# Fitting a helical minibinder to an AbrB family regulator

The starting design is an 81-residue minibinder whose two main helices lie against an AbrB family transcriptional regulator from Bifidobacteriaceae, possibly just one domain of that protein.

Target sequence: MEAGGYPPGRAAYDGNPIVRAMAAGMPLPARMLRRLADDPDANVRLALARRPDLDAGLADDLSWDAEPMVRAAIAGRGDLDERVRARLSDDMDPLVLDALGLHDRATLARRLHPIRTEPKKGGLWR

Starting binder: SSYDGLSPDEKEKLLEKNKKEVDAILVGFQAKDKAAKAEVAGIVANGGLSNEEKHLKAAAVRVAIADLFAKLVEKAPEIFS

A model of the two together, with the target as the first chain:
Amino acid sequence: MEAGGYPPGRAAYDGNPIVRAMAAGMPLPARMLRRLADDPDANVRLALARRPDLDAGLADDLSWDAEPMVRAAIAGRGDLDERVRARLSDDMDPLVLDALGLHDRATLARRLHPIRTEPKKGGLWR
Amino acid sequence: SSYDGLSPDEKEKLLEKNKKEVDAILVGFQAKDKAAKAEVAGIVANGGLSNEEKHLKAAAVRVAIADLFAKLVEKAPEIFS
Repeated sequence: MEAGGYPPGRAAYDGNPIVRAMAAGMPLPARMLRRLADDPDANVRLALARRPDLDAGLADDLSWDAEPMVRAAIAGRGDLDERVRARLSDDMDPLVLDALGLHDRATLARRLHPIRTEPKKGGLWR
Repeated sequence: SSYDGLSPDEKEKLLEKNKKEVDAILVGFQAKDKAAKAEVAGIVANGGLSNEEKHLKAAAVRVAIADLFAKLVEKAPEIFS
């Protein structure tokens, strides 16, 4: 039972990313879910990517995310749109390729591409 | 319920206390995240590992810290309920 809990719309704007990630799992207007897809904290965007009922348009948007873990979360979805799956199958990141079940290509990518030591801006590895 | 019986001032204080608890959880996560980044840096710098081994070991660290964050998110509603 949720007795006077923090409103999801207010939680989506909280300064604490744990609170915003909690809001990402709640019923919110599409505009607020789109805002969370642009959240500066990659953990919040990852939480959004893991929603069971993620809108196809948001899934498409998140499939372009700078953070490979977010793209991999989209790639691993059972409801993945065919056009998005086809695009992600060309991803260079072995996490994404493994999430699609393209393990031989992921192994090749790991051998061919030096591991990145410099995190992208806004990524989990800052 | 006990929350509904609180004055507006009491409700505001409870919400602020709950935010402080979640902020403390975030600070603890940030320390673990910093340690995870240091671990990945050590993996990358390890000349005894192949590029493939570096990728796999670093991925395991990255996944573990992301999963820790997800577990902390699951606990936040208990603090606000």

Every structure here, and every gain, loss or tie, is a computational estimate, not a measurement.

The binder's V22 and L26, on helix 1, and F69, V73 and F80, late in helix 2, cover a largely hydrophobic target patch running from N16 to M22. Early in helix 2, binder residues N51 to L56 meet the target's R110 to I115, partly through hydrogen bonds to its backbone. Several other binder side chains gather around the target's W125.

A script picks the mutations, and each step modifies the current lead, which at first is the starting design.

## Helix 1 at the hydrophobic patch

According to the structural model, L26→I leaves binding essentially unaffected. Leucine lies across the target's N16, P17 and I18, while isoleucine, which branches closer to the backbone, keeps only I18. The pose shifts and the binder's F29 and A76 pick up the target's I18 and M22, perhaps making up the difference. The mutation is not kept.

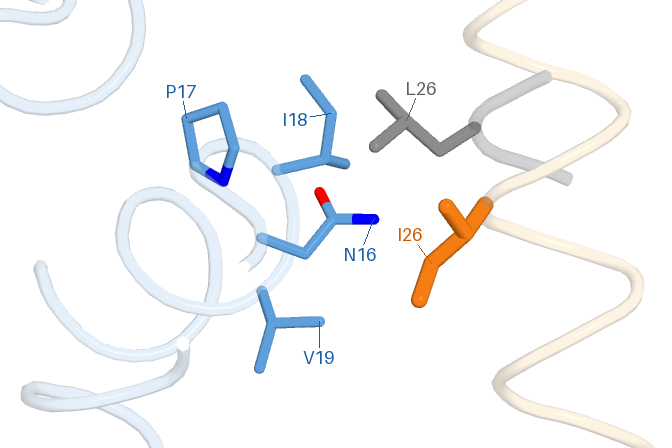
L26→I beside the target's N16, P17, I18 and V19, with the old side chain in gray, the new one in orange and target residues in blue. Only one of the repeated predictions is pictured each time, with dashes for its possible hydrogen bonds; some don't hold up in repeat predictions, and the text doesn't count them.

## Along helix 2

Predicted affinity after R62→Q/V63→I/L72→M falls below that of the current lead. Glutamine still rests against the target's W125, and the other two positions remain at the fringe of the interface. Elsewhere, the binder's K19 loses its hydrogen bond to the target's Y6. These modest changes single out no culprit.

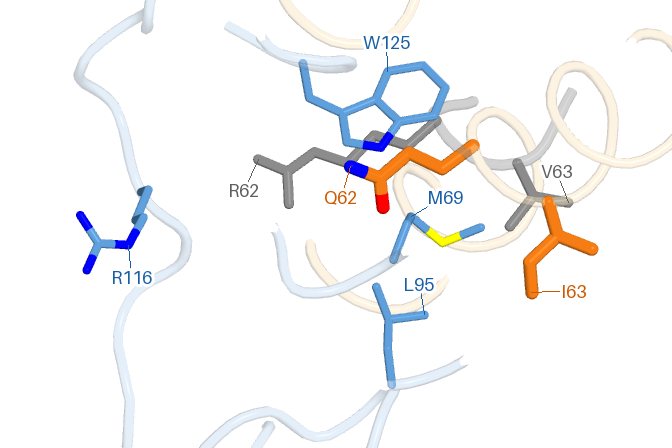
R62→Q and V63→I with the target's M69, L95, R116 and W125.

Our model estimates that E52→Y diminishes binding. Glutamate lies along the target's R110 and R111 and forms a salt bridge with R111. Tyrosine touches both and reaches T107 too, but has no charge to offer, and the pose moves. Beside two arginines, an acid seems more useful than extra surface.

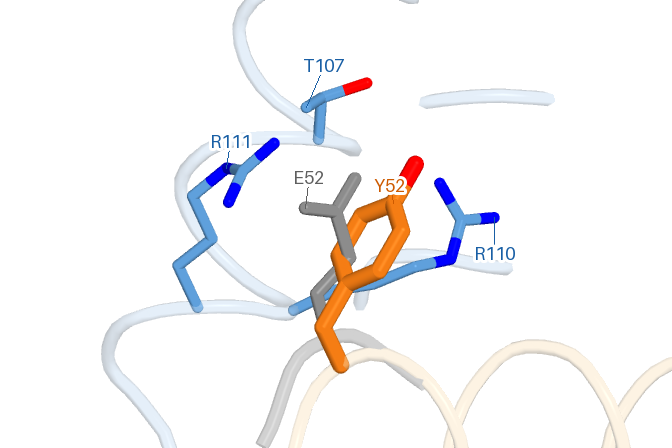
E52→Y with the target's T107, R110 and R111.

For K54→R, the computed verdict is an impaired binder. Both side chains are positive and both lean on the target's I115, so the local contacts do not explain the drop. The pose does shift, suggesting that even a conservative swap here can disturb the fit.

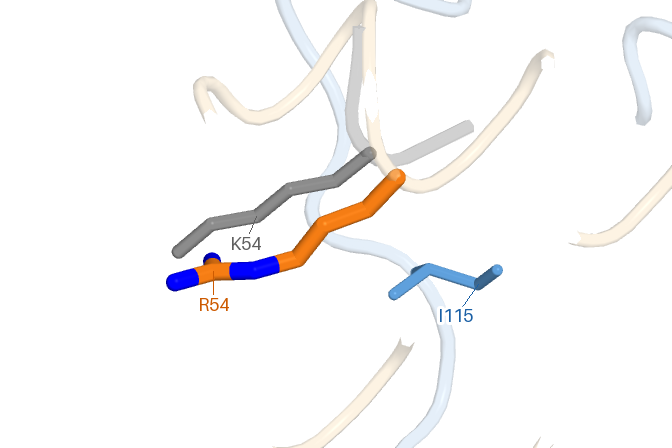
K54→R next to the target's I115.

In the structural model, K19→Y/E52→V/A59→H sharply decreases binding. Tyrosine finds no stable partner where lysine had a salt bridge to the target's D14, and valine gives up the one to R111. Histidine gains the target's L95, but the binder shifts and its V22 and D23 lose their hydrogen bonds to the target's N16. The lost polar contacts are a plausible cause, though the blame cannot be divided.

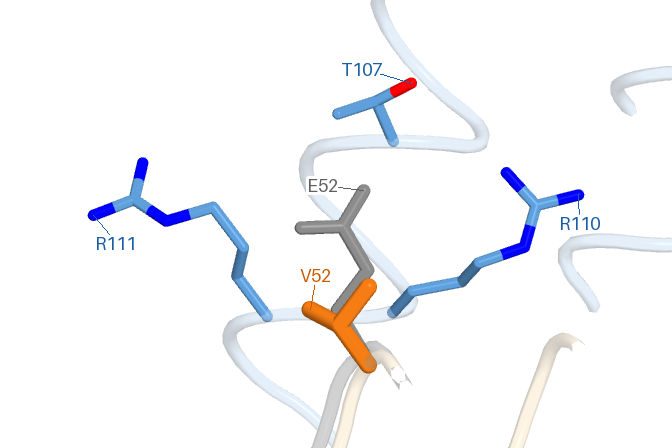
E52→V with the target's T107, R110 and R111.

## The target's C-terminal loop

With N51→E/H55→E/R62→L, expected affinity stands far below the current lead's. The model cannot place this variant reliably, so its contacts are unknown. In the lead, N51 hydrogen-bonds to the target backbone at R110, H113 and I115, and H55 does so at H113. Glutamate cannot donate a hydrogen bond to a backbone carbonyl, which may matter more than the attraction of nearby arginines. R62→L also alters a contact with the target's W125.

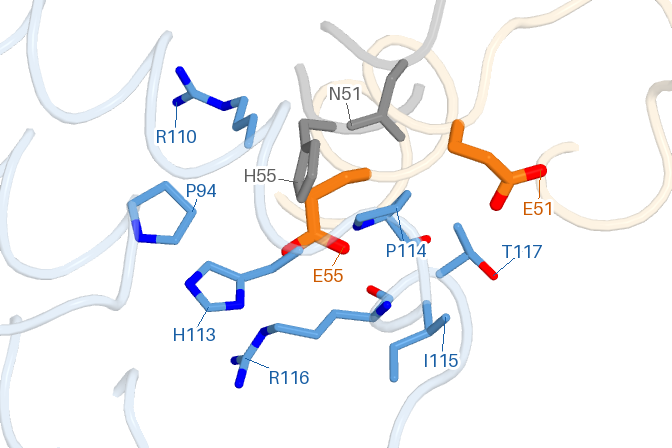
H55→E and N51→E with the target's P94, R110 and H113 through T117.

We estimate that F29→L/V44→R/F80→E greatly weakens binding. Again no trustworthy pose emerges. In the lead, V44 sits against the target's I115, F80 covers its Y6, V19 and M22, and F29 only brushes its N43. Putting charges into two hydrophobic contacts is likely to be costly, though neither change is tested alone.

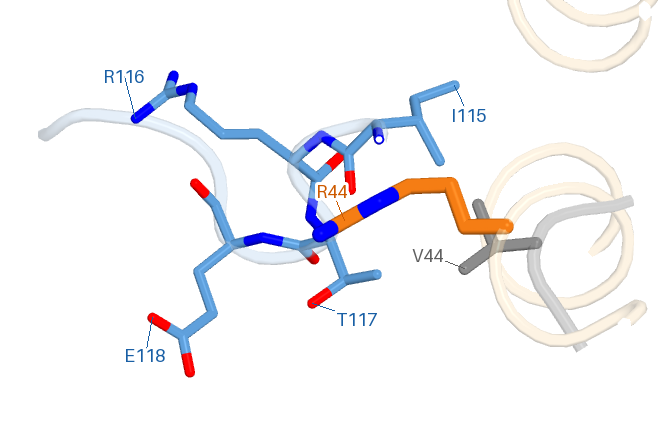
V44→R, laid onto the earlier design's pose, with the target's I115, R116, T117 and E118.

## Around the hydrophobic patch

A24→E/V63→Q/L72→M earns a predicted verdict of weaker binder. Position 24 has no lasting contact before or after, glutamine grazes the target's R50 and M69, and methionine grazes its I18 and M22. The contacts say little about why. This variant shares L72→M and a change at 63 with the earlier R62→Q trio, which casts some suspicion on both. The starting design remains the lead.

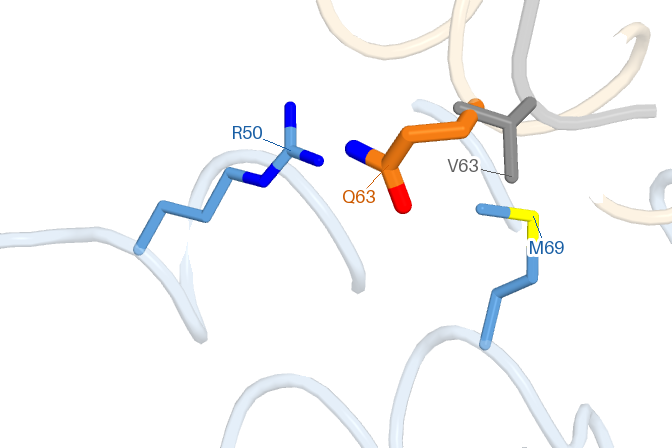
V63→Q near the target's R50 and M69.

According to the model, L26→N greatly increases binding. Asparagine touches the same target residues as leucine: N16, P17 and I18. Elsewhere, the binder's Y3 meets the target's G5 and its E12 forms a salt bridge with the target's R10, while its K19 leaves the target's Y6 and the like-charged R10 to settle against D14.

A compact polar side chain may suit this rim of the patch, keeping the coverage that isoleucine lost while letting helix 1 sit more comfortably. That is an inference, as no new hydrogen bond appears at position 26. This variant becomes the current lead.

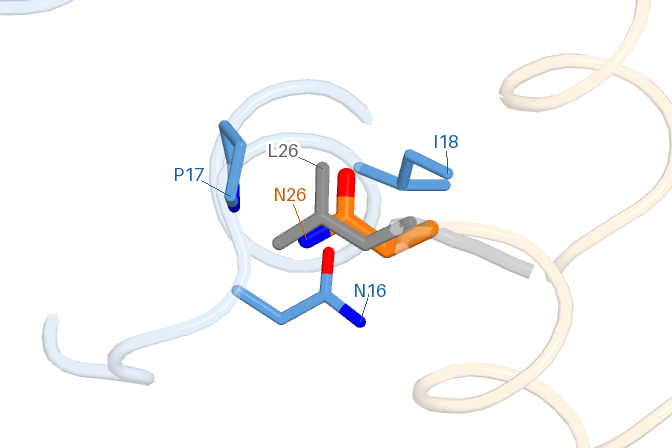
L26→N against the target's N16, P17 and I18.

Modelled affinity after K54→F/F69→Y/S81→H is far below that of the new lead. Phenylalanine keeps the contact with the target's I115, and histidine only skims its Y6. Tyrosine gains a hydrogen bond to the target's N43 but loses P17. The pose shifts, and the salt bridges from the binder's E12 and K19 disappear. One new hydrogen bond does not appear to pay for that rearrangement.

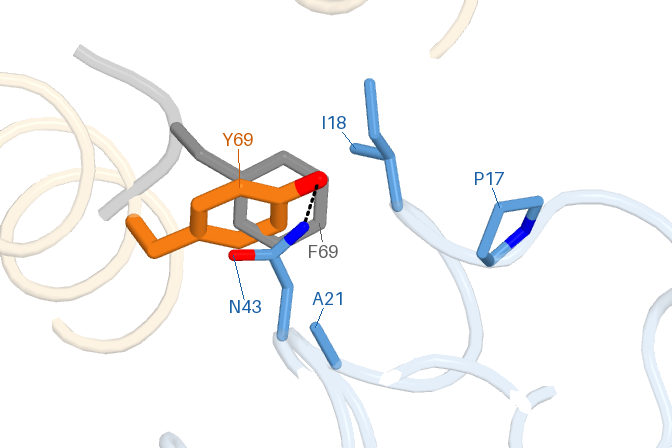
F69→Y with the target's P17, I18, A21 and N43.

## The start of helix 2

Our model estimates that N46→D/N51→S/R62→E makes little difference to binding. Position 46 stays clear of the target. N51 is only loosely engaged in this lead, and serine supplies a hydrogen bond to the target's R110 backbone. Glutamate at 62 gives up arginine's contacts with the target's R116 backbone and W125. Either those are dispensable or the changes offset each other. The lead stays as it is.

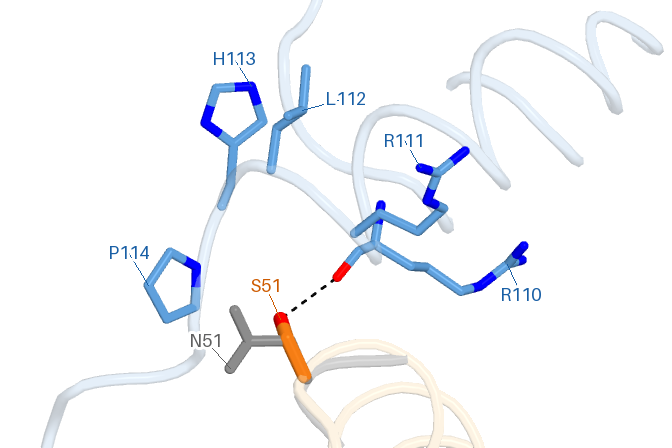
N51→S beside the target's R110 through P114.

## Near the target's M22 and N16

The prediction for S2→K/A24→E/P77→K is an improved binder. Positions 2 and 24 make no consistent target contact, and lysine at 77 rests against the target's M22 as proline did. The binder's N51 gains a hydrogen bond to the target's I115 backbone, while its R62 leaves the target's W125. Replacing a helical proline might steady helix 2, but the contacts do not establish which mutation helps, and A24→E has also appeared in a losing variant. All three are carried forward.

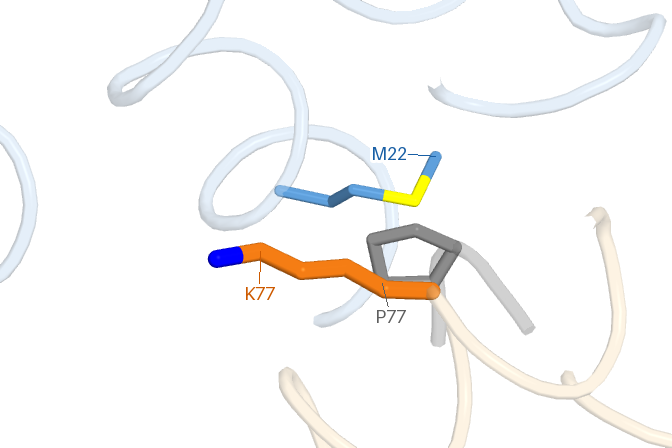
P77→K next to the target's M22.

The structural model has V22→T/D23→E/L72→R leaving binding about where it was. Threonine preserves the backbone hydrogen bond to the target's N16 and trades I18 for V19. Glutamate loses aspartate's hydrogen bond to N16, but also its unfavorable closeness to the target's D14. Arginine only skims the target's I18, and the binder's K19 loses its salt bridge. The combination is tolerated but not kept.

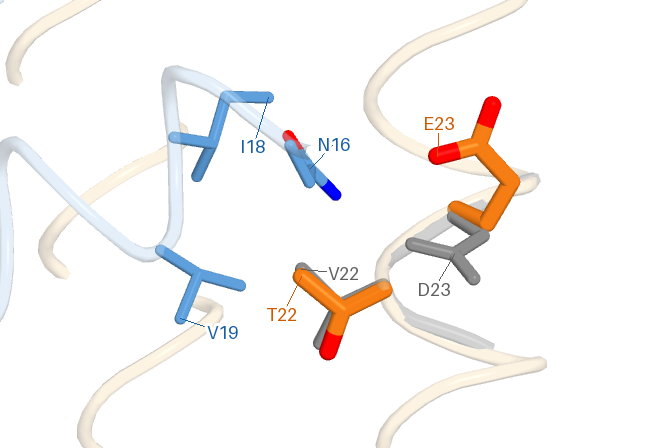
V22→T and D23→E with the target's N16, I18 and V19.

Predicted affinity after K77→H is roughly level with the current lead's. Histidine meets the target's M22, as lysine and proline did, so this contact seems undemanding and does not appear to need a full positive charge. Lysine stays.

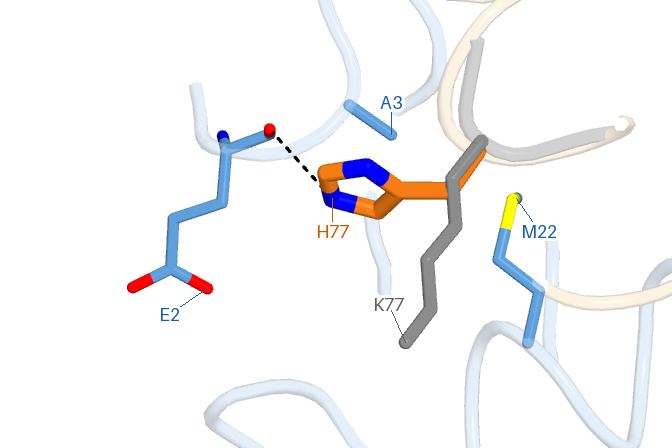
K77→H with the target's E2, A3 and M22.

## Facing the target's I18 and A21

By our estimate, F69→E/L72→V/A76→G greatly diminishes binding. Phenylalanine spans the target's P17, I18, A21 and N43, whereas glutamate retains only N43. Valine still reaches I18, and glycine hardly meets M22. The binder's F80 also loses part of its hold. Uncovering the hydrophobic patch is a likely cause, and glycine may loosen the helix as well.

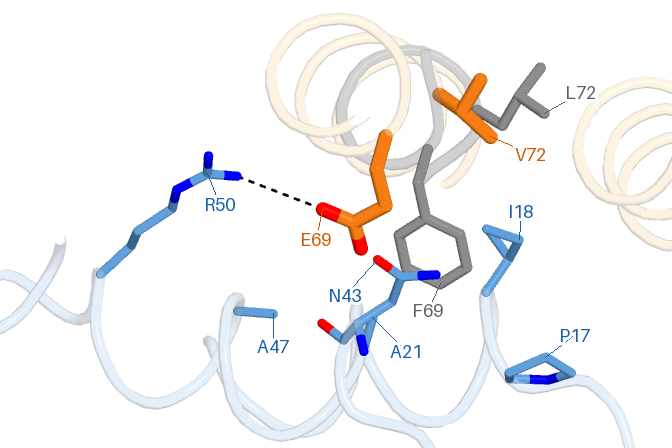
F69→E and L72→V with the target's P17, I18, A21, N43, A47 and R50.

D23→G/A66→V/F69→L comes out as a weaker binder in the calculation. Leucine is hydrophobic, yet it too keeps only the target's N43, hinting that the reach of the ring matters. Valine adds the target's L46 to its M69 contact, while glycine forfeits the hydrogen bond to N16, so position 69 cannot take all the blame. The lead is unchanged.

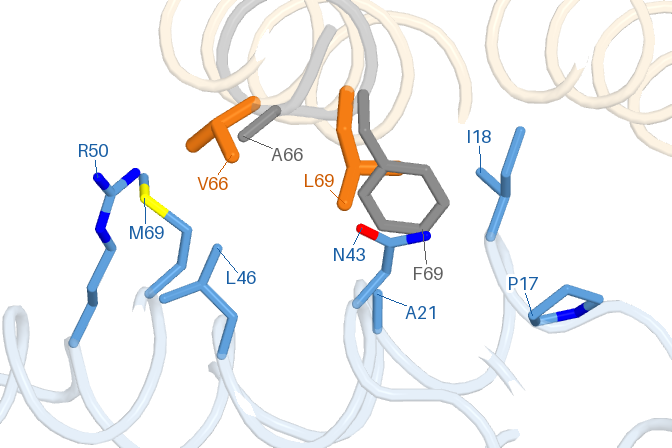
F69→L and A66→V with the target's P17, I18, A21, N43, L46, R50 and M69.

## Beside the target's R110 and I115

According to the model, L15→H/I25→V/H55→L leaves binding largely unaffected. Histidine at 15 keeps the target's Y6, and position 25 stays marginal. Leucine at 55 loses the target's P94 and the hydrogen bond to its H113 backbone, but still lies against R110 and I115. That bond therefore looks expendable, although new contacts from the binder's K37 and V40 to the target's W125 may compensate. These mutations are not kept.

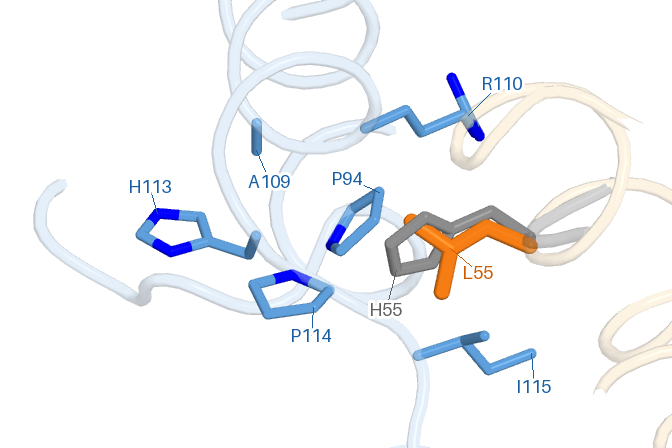
H55→L with the target's P94, A109, R110, H113, P114 and I115.

## What this target wants

The best design carries S2→K/A24→E/L26→N/P77→K. It is predicted to bind far better than the start, with a confidently modelled interface.

Final binder: SKYDGLSPDEKEKLLEKNKKEVDEINVGFQAKDKAAKAEVAGIVANGGLSNEEKHLKAAAVRVAIADLFAKLVEKAKEIFS

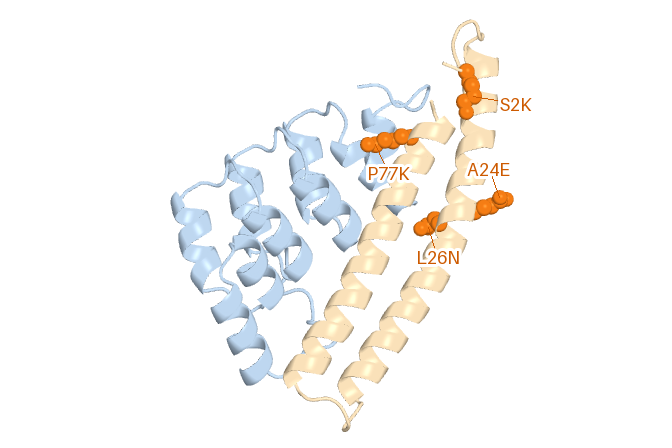
The final complex, with the target in pale blue, the binder in pale orange and the side chains that differ from the start as orange spheres.

The predictions favor hydrophobic cover for the target's P17 to M22 patch, supplied by the binder's F69, V73 and F80. Every variant that replaces either phenylalanine fares worse, though always with other mutations present. At the rim, asparagine at binder position 26 is the clearest single gain. Nearby, the binder's E12 and K19 pair with the target's R10 and D14, although variants can lose either bridge and still tie.

At the target's R110 to I115 stretch, the model prefers a small hydrogen-bond donor at binder position 51, glutamate at 52 and lysine at 54, and it accepts histidine or leucine at 55. Positions 62 and 77 look more forgiving, and the best design does without the target's W125.

The predictions argue against trading the acid at 52 for an uncharged side chain or swapping lysine for arginine at 54. With less certainty, because these changes come in groups, they also discourage acids at 51 and 55 and charges at the hydrophobic positions 44, 69 and 80.